The starting design is a 68-residue minibinder modelled against a PhiE125 gp8 family phage protein from Hyphomicrobiales. Every structure and every change in binding described here is a computational prediction, not an experimental observation.

Target sequence: MSGVLSAELVERSFAFVRPAIEAVFETGITGRRHLAIVVTAVEAITGWRRTSGAAFEDSCYLVTSLGDLSVSPWPNMEIALKKAEISARTGVPTGQLPPSYILEGDTVFHGSAVLGGIVVACAGLDPRHDEMFSWWIASAVSAQAQIDFTVALEAKPAASFWNTRG

Starting binder sequence: DYVYSSSDLEMMEQAAESVDTSEPDGKIVRSAYDKARAVFEDGGASQEERKAVQKDFFAAFQEYLRKR

Backbone model:
């Protein structure tokens, strides 16, 4: 049995949001037109274990980008992955982390969102714009997952939201 | 067509404040930030000068992150 929140669902949800993000780029308000994007889940909710031996990226539903990251001197994909890893570990958006949640080696920037166990992190713009787009994507994923979950429950009472991780 | 902004300096500052300066790679990041801040605060600095110090910072920070 697999849960409704899958990589396929996340890709569809991101595709829904992408034109809106690109429209904001066209206004010029962000100054830049590139964005690294990571979607994953809170570890405590999905049963994913940090000690599984898998790279963090392998636990993600989506690792992608908009625009050309290579024009940026920032290592934006690495930064987005670090933001996502922190939020997956803590359940807290990186812009809202209390000091007690920060571990040695963490580099904490604004730019992630956490919604109902869904984690999104972005990097490539002002960290506060990164955070805004993270919330937009998280909202789209949450909405689509809830809609699909309602349909799944009507078909099978034992349907699940999350995939079982072990 | 990368656009340099005050948020780049803010982000470099956050990174520099968060690194472990008891380690050599963390010290390198902090030193690169200090140099970048000096250039950004110089009202006569060119875009090329800002790009150069920012690029040096990114190289240091990317290496620091890679080891973590």
């Amino acid at each position: 049995m697999s849960g409704v929140l899958s990589a396929e669902l996340v890709e569809r949800s991101f595709a829904f949001v992408r034109p809106a993000i690109e429209a904001v780029f066209e206004t010029g308000i962000t100054g830049r037109r590139h964005l690294a994007i990571v979607v994953t889940a809170v570890e405590a909710i999905t049963g994913w274990r940090r000690t599984s031996g898998a790279a963090f990226e392998d636990s993600c539903y989506l690792v992608t980008s908009l625009g050309d990251l290579s024009v940026s001197p920032w290592p934006n994909m690495e930064i987005a992955l670090k933001k996502a890893e922190i939020s997956a570990r803590t359940g807290v958006p990186t812009g809202q982390l209390p000091p007690s949640y920060i571990l040695e080696g963490d580099t904490v920037f604004h730019g992630s969102a956490v919604l109902g166990g869904i984690v999104v992190a972005c990097a490539g713009l002002d960290p506060r714009h990164d955070e805004m787009f993270s919330w937009w994507i998280a909202s789209a994923v949450s909405a689509q997952a809830q809609i699909d979950f309602t349909v799944a429950l009507e078909a099978k009472p034992a349907a699940s939201f999350w995939n079982t991780r072990g | 067509d990368y656009v340099y902004s005050s948020s780049d300096l803010e982000m470099m500052e956050q990174a520099a404040e968060s690194v472990d300066t008891s380690e050599p790679d963390g010290k390198i990041v902090r030193s690169a930030y200090d140099k970048a801040r000096a250039v950004f605060e110089d009202g006569g600095a060119s875009q090329e000068e800002r790009k150069a110090v920012q690029k040096d910072f990114f190289a240091a920070f990317q290496e620091y992150l890679r080891k973590r």

The binder sits on the target using its N-terminal loop, helix 1 and helix 3. The loop runs along target G31 and R32, and helix 1 lies across target W74, F109 and residues 126 to 128. Helix 3 covers target P73 to P75 and reaches as far as K82 and T107. The starting design is the first running best, and each trial mutates whichever design holds that place.

Trial 1 is D8I, in helix 1, where the binder's aspartate forms a salt bridge with target R32 and a hydrogen bond with W74. Predicted affinity decreases, and the mutation is dropped. The variant cannot be placed reliably on the target, so its contacts are unknown. Isoleucine has no charge and no side-chain hydrogen-bond acceptor, so it probably forfeits both interactions.

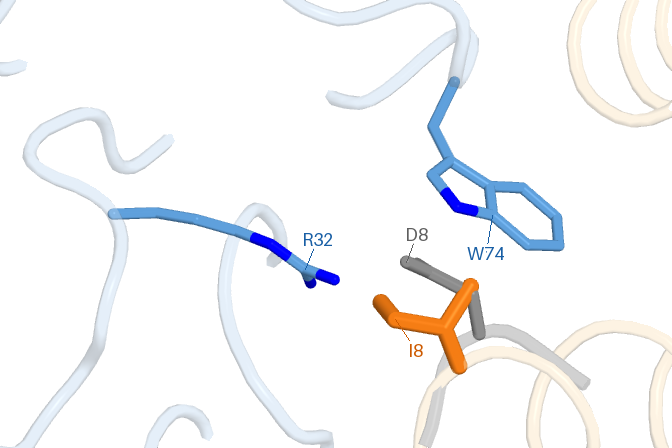
D8I laid onto the earlier design's pose beside target R32 and W74, with the old side chain in gray, the new one in orange and target residues in blue. Dashes in these pictures mark polar contacts in a single prediction; the discussion ignores those that don't recur across predictions.

Trial 2 makes Y2R in the N-terminal loop. The tyrosine hydrogen-bonds to target R32 and rests against R32, S72 and P73. The result is a predicted loss, and the running best is unchanged. No trustworthy binding geometry emerges, but a likely difficulty is that the new positive charge would lie close to that of R32.

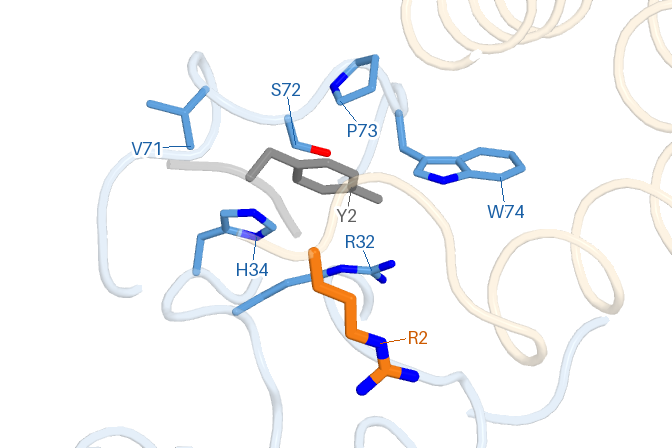
Y2R laid onto the earlier design's pose, with target R32, H34 and V71 to W74.

Trial 3 tests M11D. This helix 1 methionine lies among target W74, F109 and P127. The variant is a poorer predicted binder and is set aside. Its position on the target is uncertain. Aspartate is short and charged, so it would probably leave space unfilled while paying to shed water in nonpolar surroundings.

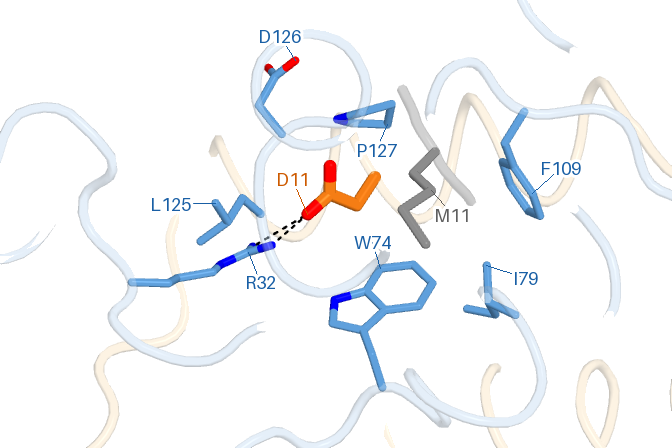
M11D with target residues including W74, F109 and P127.

Trial 4 changes a helix 1 serine that touches target D126, with the mutation S7N. Predicted affinity is about the same, and the serine stays. One small polar residue may serve as well as another here, but the model is unsure how this variant docks, which makes that reading tentative.

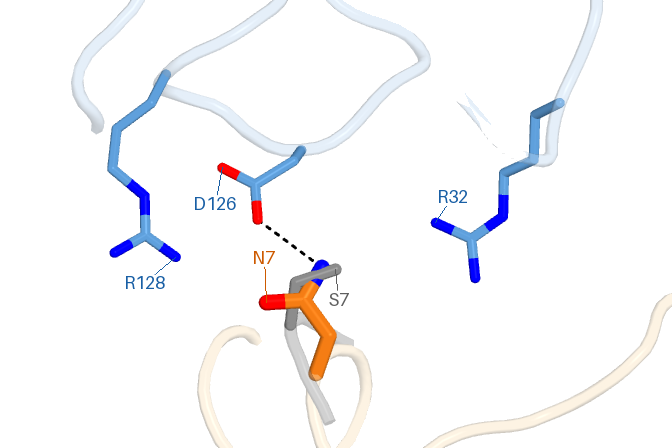
S7N with target R32, D126 and R128.

In trial 5 the mutation is L65F, near the end of helix 3, where the leucine contacts target K82. There is no clear predicted gain or loss, and it is not kept. The phenylalanine lies against target G105, while binder E10 now sits near the like-charged target D126. The ring seems to trade one peripheral contact for another.

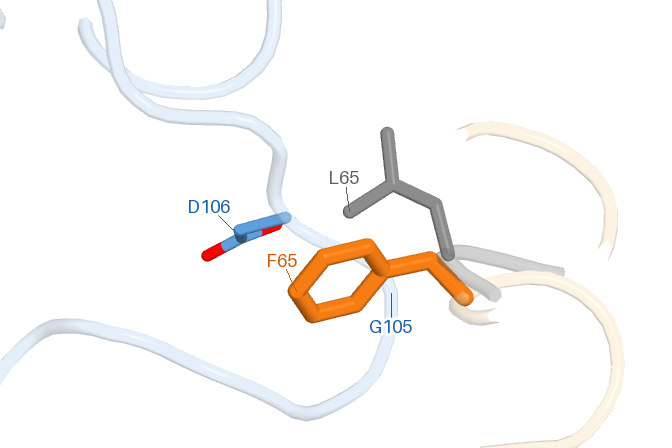
L65F with target G105 and D106, the old binder laid onto the new pose.

Trial 6 introduces Q54I in helix 3, replacing a glutamine that rests on target P73. Predicted affinity increases, and this variant becomes the running best. The isoleucine touches both P73 and W74, and binder Y4 also comes into contact with P73. Proline and tryptophan rings offer a largely nonpolar surface, which a branched hydrocarbon probably covers better than a polar amide does.

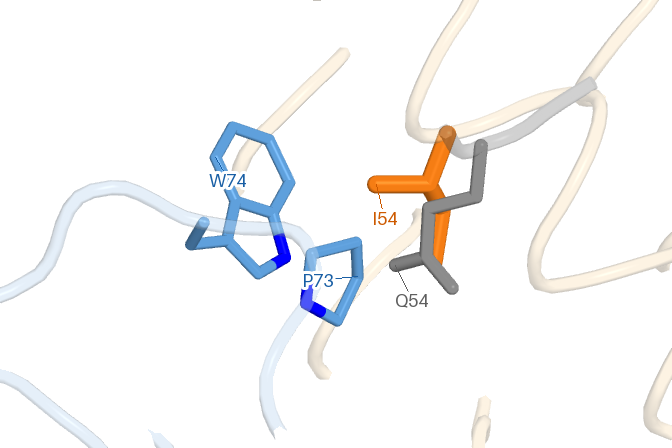
Q54I with target P73 and W74.

Trial 7 applies L65F to the design that now carries Q54I. Here the leucine only grazes target G105 and T107. The outcome is a predicted loss, so the leucine remains. The phenylalanine again lies against G105, and the contacts do not explain the decrease. Comparison with trial 5 suggests that a mutation's effect can depend on the rest of the binder.

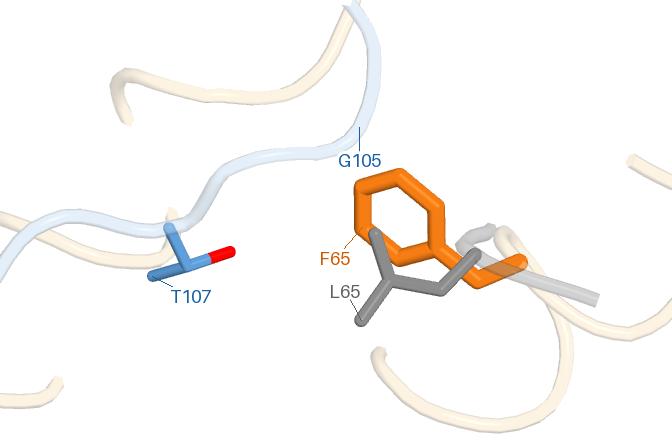
L65F with target G105 and T107.

Trial 8 is M11Y, at the methionine nestled among target W74, F109 and P127. Predicted affinity decreases sharply, and the mutation is discarded. The model settles on no dependable arrangement for the complex. A rigid, bulky ring may not fit where a flexible chain does, so with the aspartate result this suggests that shape matters as well as charge.

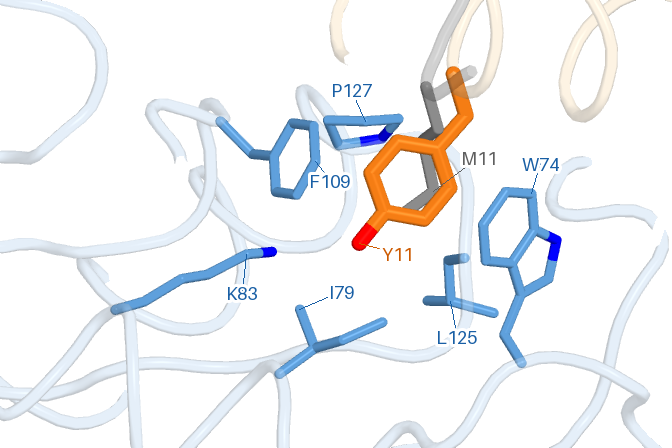
M11Y with target residues including W74, I79, F109 and P127.

Trial 9 tries Y2E. In the running best, the tyrosine lies against target R32, H34 and V71. This gives a large predicted gain, and Y2E is carried forward alongside Q54I. The glutamate keeps the contacts with R32 and V71 and forms a hydrogen bond with H34, while binder Y4 gains a contact with R32. The new bond probably helps, as may a negative charge near R32, although no salt bridge appears. A preference for negative charge would also fit the predicted loss with arginine at this position.

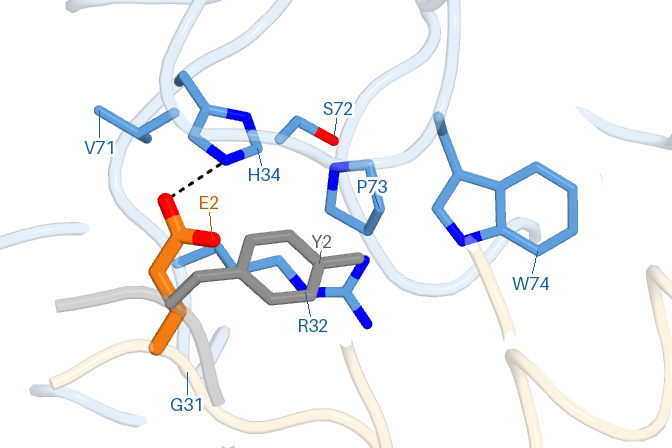
Y2E with target G31, R32, H34 and V71 to W74.

Trial 10 makes M11Q, again replacing the side chain that contacts target W74, F109 and P127. The variant is an equally good predicted binder, near enough, and methionine is retained. The glutamine touches the same target residues. Like methionine, it is uncharged, flexible and of medium length, a combination that aspartate and tyrosine lack. The site therefore appears to tolerate some polarity if the shape is preserved.

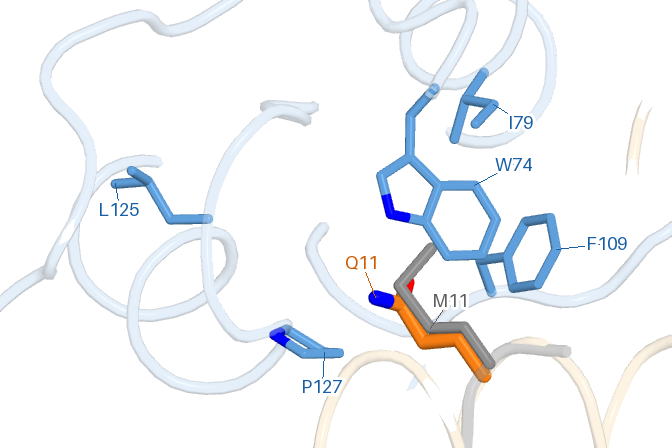
M11Q with target residues including W74, F109 and P127.

Trial 11 tests D8L, at the aspartate that pairs with target R32 and hydrogen-bonds to W74. The predicted loss is large, and the running best stands. As with isoleucine, the variant has no reliable docking position. Leucine is close to aspartate in shape, so the two results suggest that the carboxylate is what this position contributes.

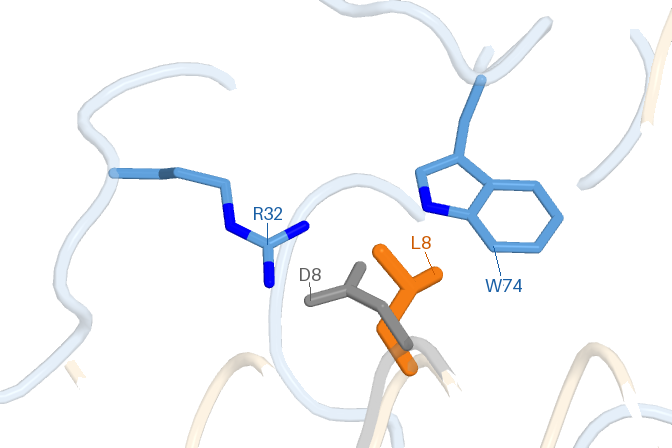
D8L laid onto the earlier design's pose, with target R32 and W74.

Trial 12 is Q14H, in helix 1. The glutamine hydrogen-bonds to the backbone of target V108 and leans on F109. The variant is a poorer predicted binder and is not adopted. Histidine makes both of the same interactions, so the contacts leave the decrease unexplained. Its stiffer ring might hold them in a less favorable geometry, but that is conjecture.

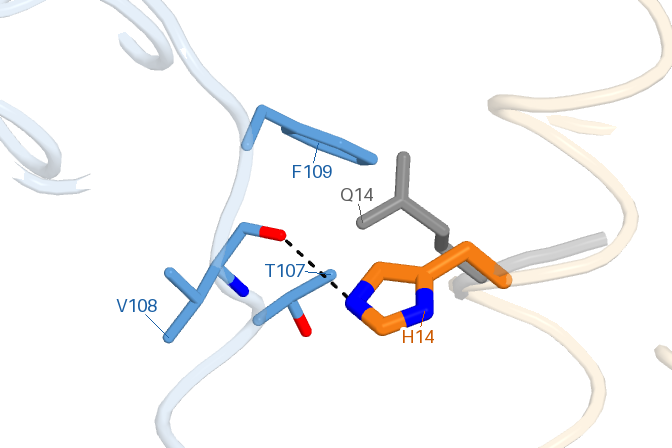
Q14H with target T107, V108 and F109.

Trial 13 introduces F58L in helix 3, where the phenylalanine now contacts only target P75. Predicted affinity increases greatly, and F58L joins Y2E and Q54I in the running best. The leucine touches W74 as well as P75. Elsewhere, binder E2 fits more closely against target H34, and binder F61 loses its contact with T107. The smaller side chain probably lets the helix settle more snugly over W74 and P75, which may outweigh the lost contact.

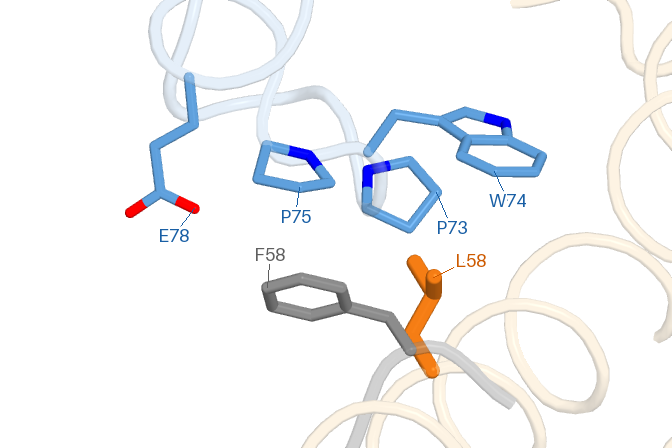
F58L with target P73, W74, P75 and E78.

Trial 14 makes I54A, at the isoleucine covering target P73 and W74. A large predicted loss follows, and the isoleucine stays. Alanine keeps no consistent contact with the target. Binder V3 also loses its contact and backbone hydrogen bond with target G31, and binder K51 loses its hydrogen bond to the V71 backbone, though binder F61 regains T107. Given that isoleucine also outperforms glutamine, nonpolar bulk here probably both covers the rings and steadies neighboring parts of the interface.

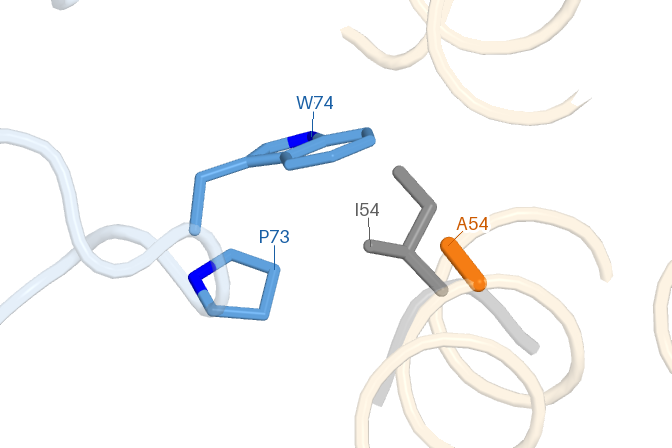
I54A with target P73 and W74.

In trial 15 the mutation is Y4P, in the N-terminal loop, where the tyrosine rests on target P73. Predicted affinity is essentially unchanged, and the mutation is not carried forward. The proline only brushes target R32, but other contacts rearrange. Binder E2 gains a salt bridge with R32 and a contact with S72, and binder S7 gains a hydrogen bond to R32. Meanwhile binder V3 loses its hold on target G31, and binder E10 loses its salt bridge with target R128. These changes may roughly cancel.

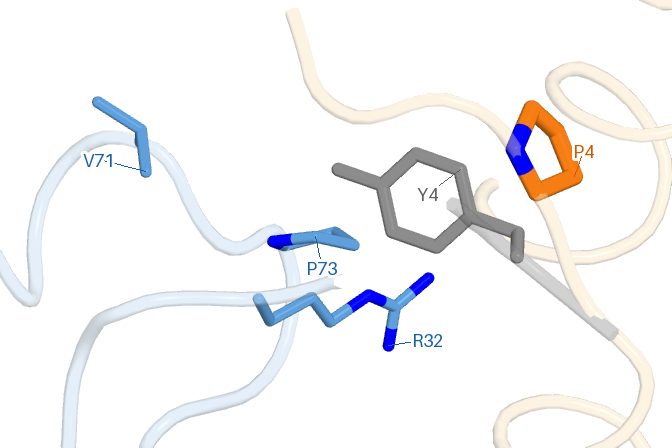
Y4P with target R32, V71 and P73.

Trial 16 tests Y4W, replacing the same tyrosine on target P73. It brings neither a clear predicted gain nor a clear loss, and tyrosine is kept. The tryptophan spreads over target R32, S72 and P73, but binder E2 loses its hydrogen bond to H34. The wider contact may be offset by the lost bond. With proline tolerated too, this position seems fairly indifferent to side-chain size.

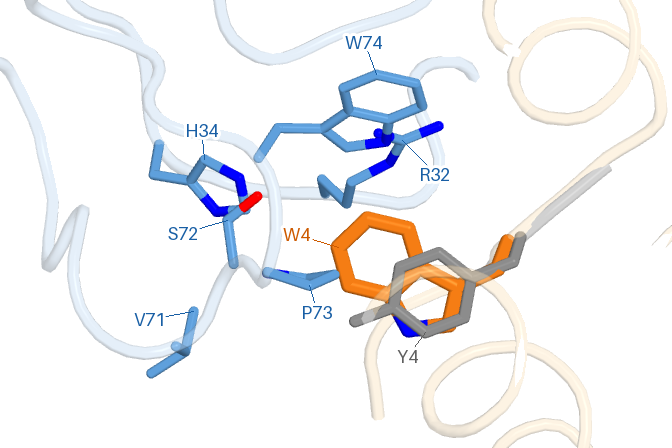
Y4W with target R32, H34 and V71 to W74.

The best design overall is the one from trial 13, carrying Y2E, Q54I and F58L. It is a far better predicted binder than the starting design, and its interface is modelled with confidence.

Final binder sequence: DEVYSSSDLEMMEQAAESVDTSEPDGKIVRSAYDKARAVFEDGGASQEERKAVIKDFLAAFQEYLRKR

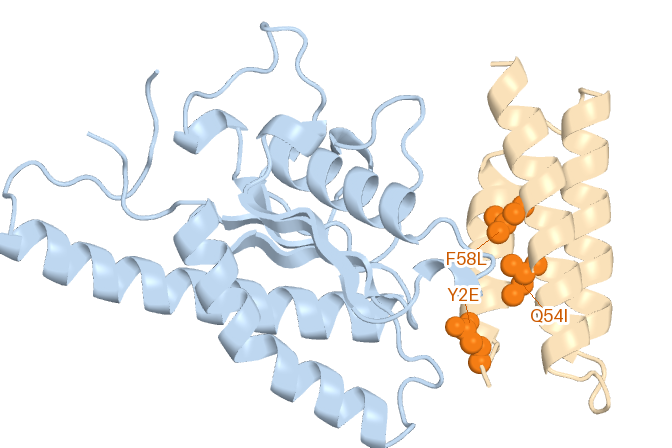
The whole final complex, with the target in pale blue, the binder in pale orange and the side chains that differ from the start as orange spheres.

For this target, the predictions favor a binder that covers the P73, W74 and P75 loop with medium-sized aliphatic side chains. Isoleucine does this at binder position 54 and leucine at 58, with M12, K51 and K55 adding contacts around them. Around target R32 and H34 they favor acidic residues: aspartate at binder position 8 to link R32 and W74, and glutamate at position 2 to hydrogen-bond with H34. Position 11 appears to need a flexible, uncharged chain such as methionine or glutamine among target W74, F109 and P127, and glutamine is preferred to histidine at position 14. The final model also retains the backbone hydrogen bonds from binder V3 to target G31 and R32 and the salt bridge from binder E10 to target R128, though neither position is mutated directly.

The predictions argue against arginine at binder position 2, a hydrocarbon in place of the aspartate at 8, a short acid or bulky ring at 11, and a side chain as small as alanine at 54. Phenylalanine is less favorable than leucine at 58 and offers no advantage at 65. Position 4, and less certainly position 7, tolerates the substitutions tried without a predicted gain.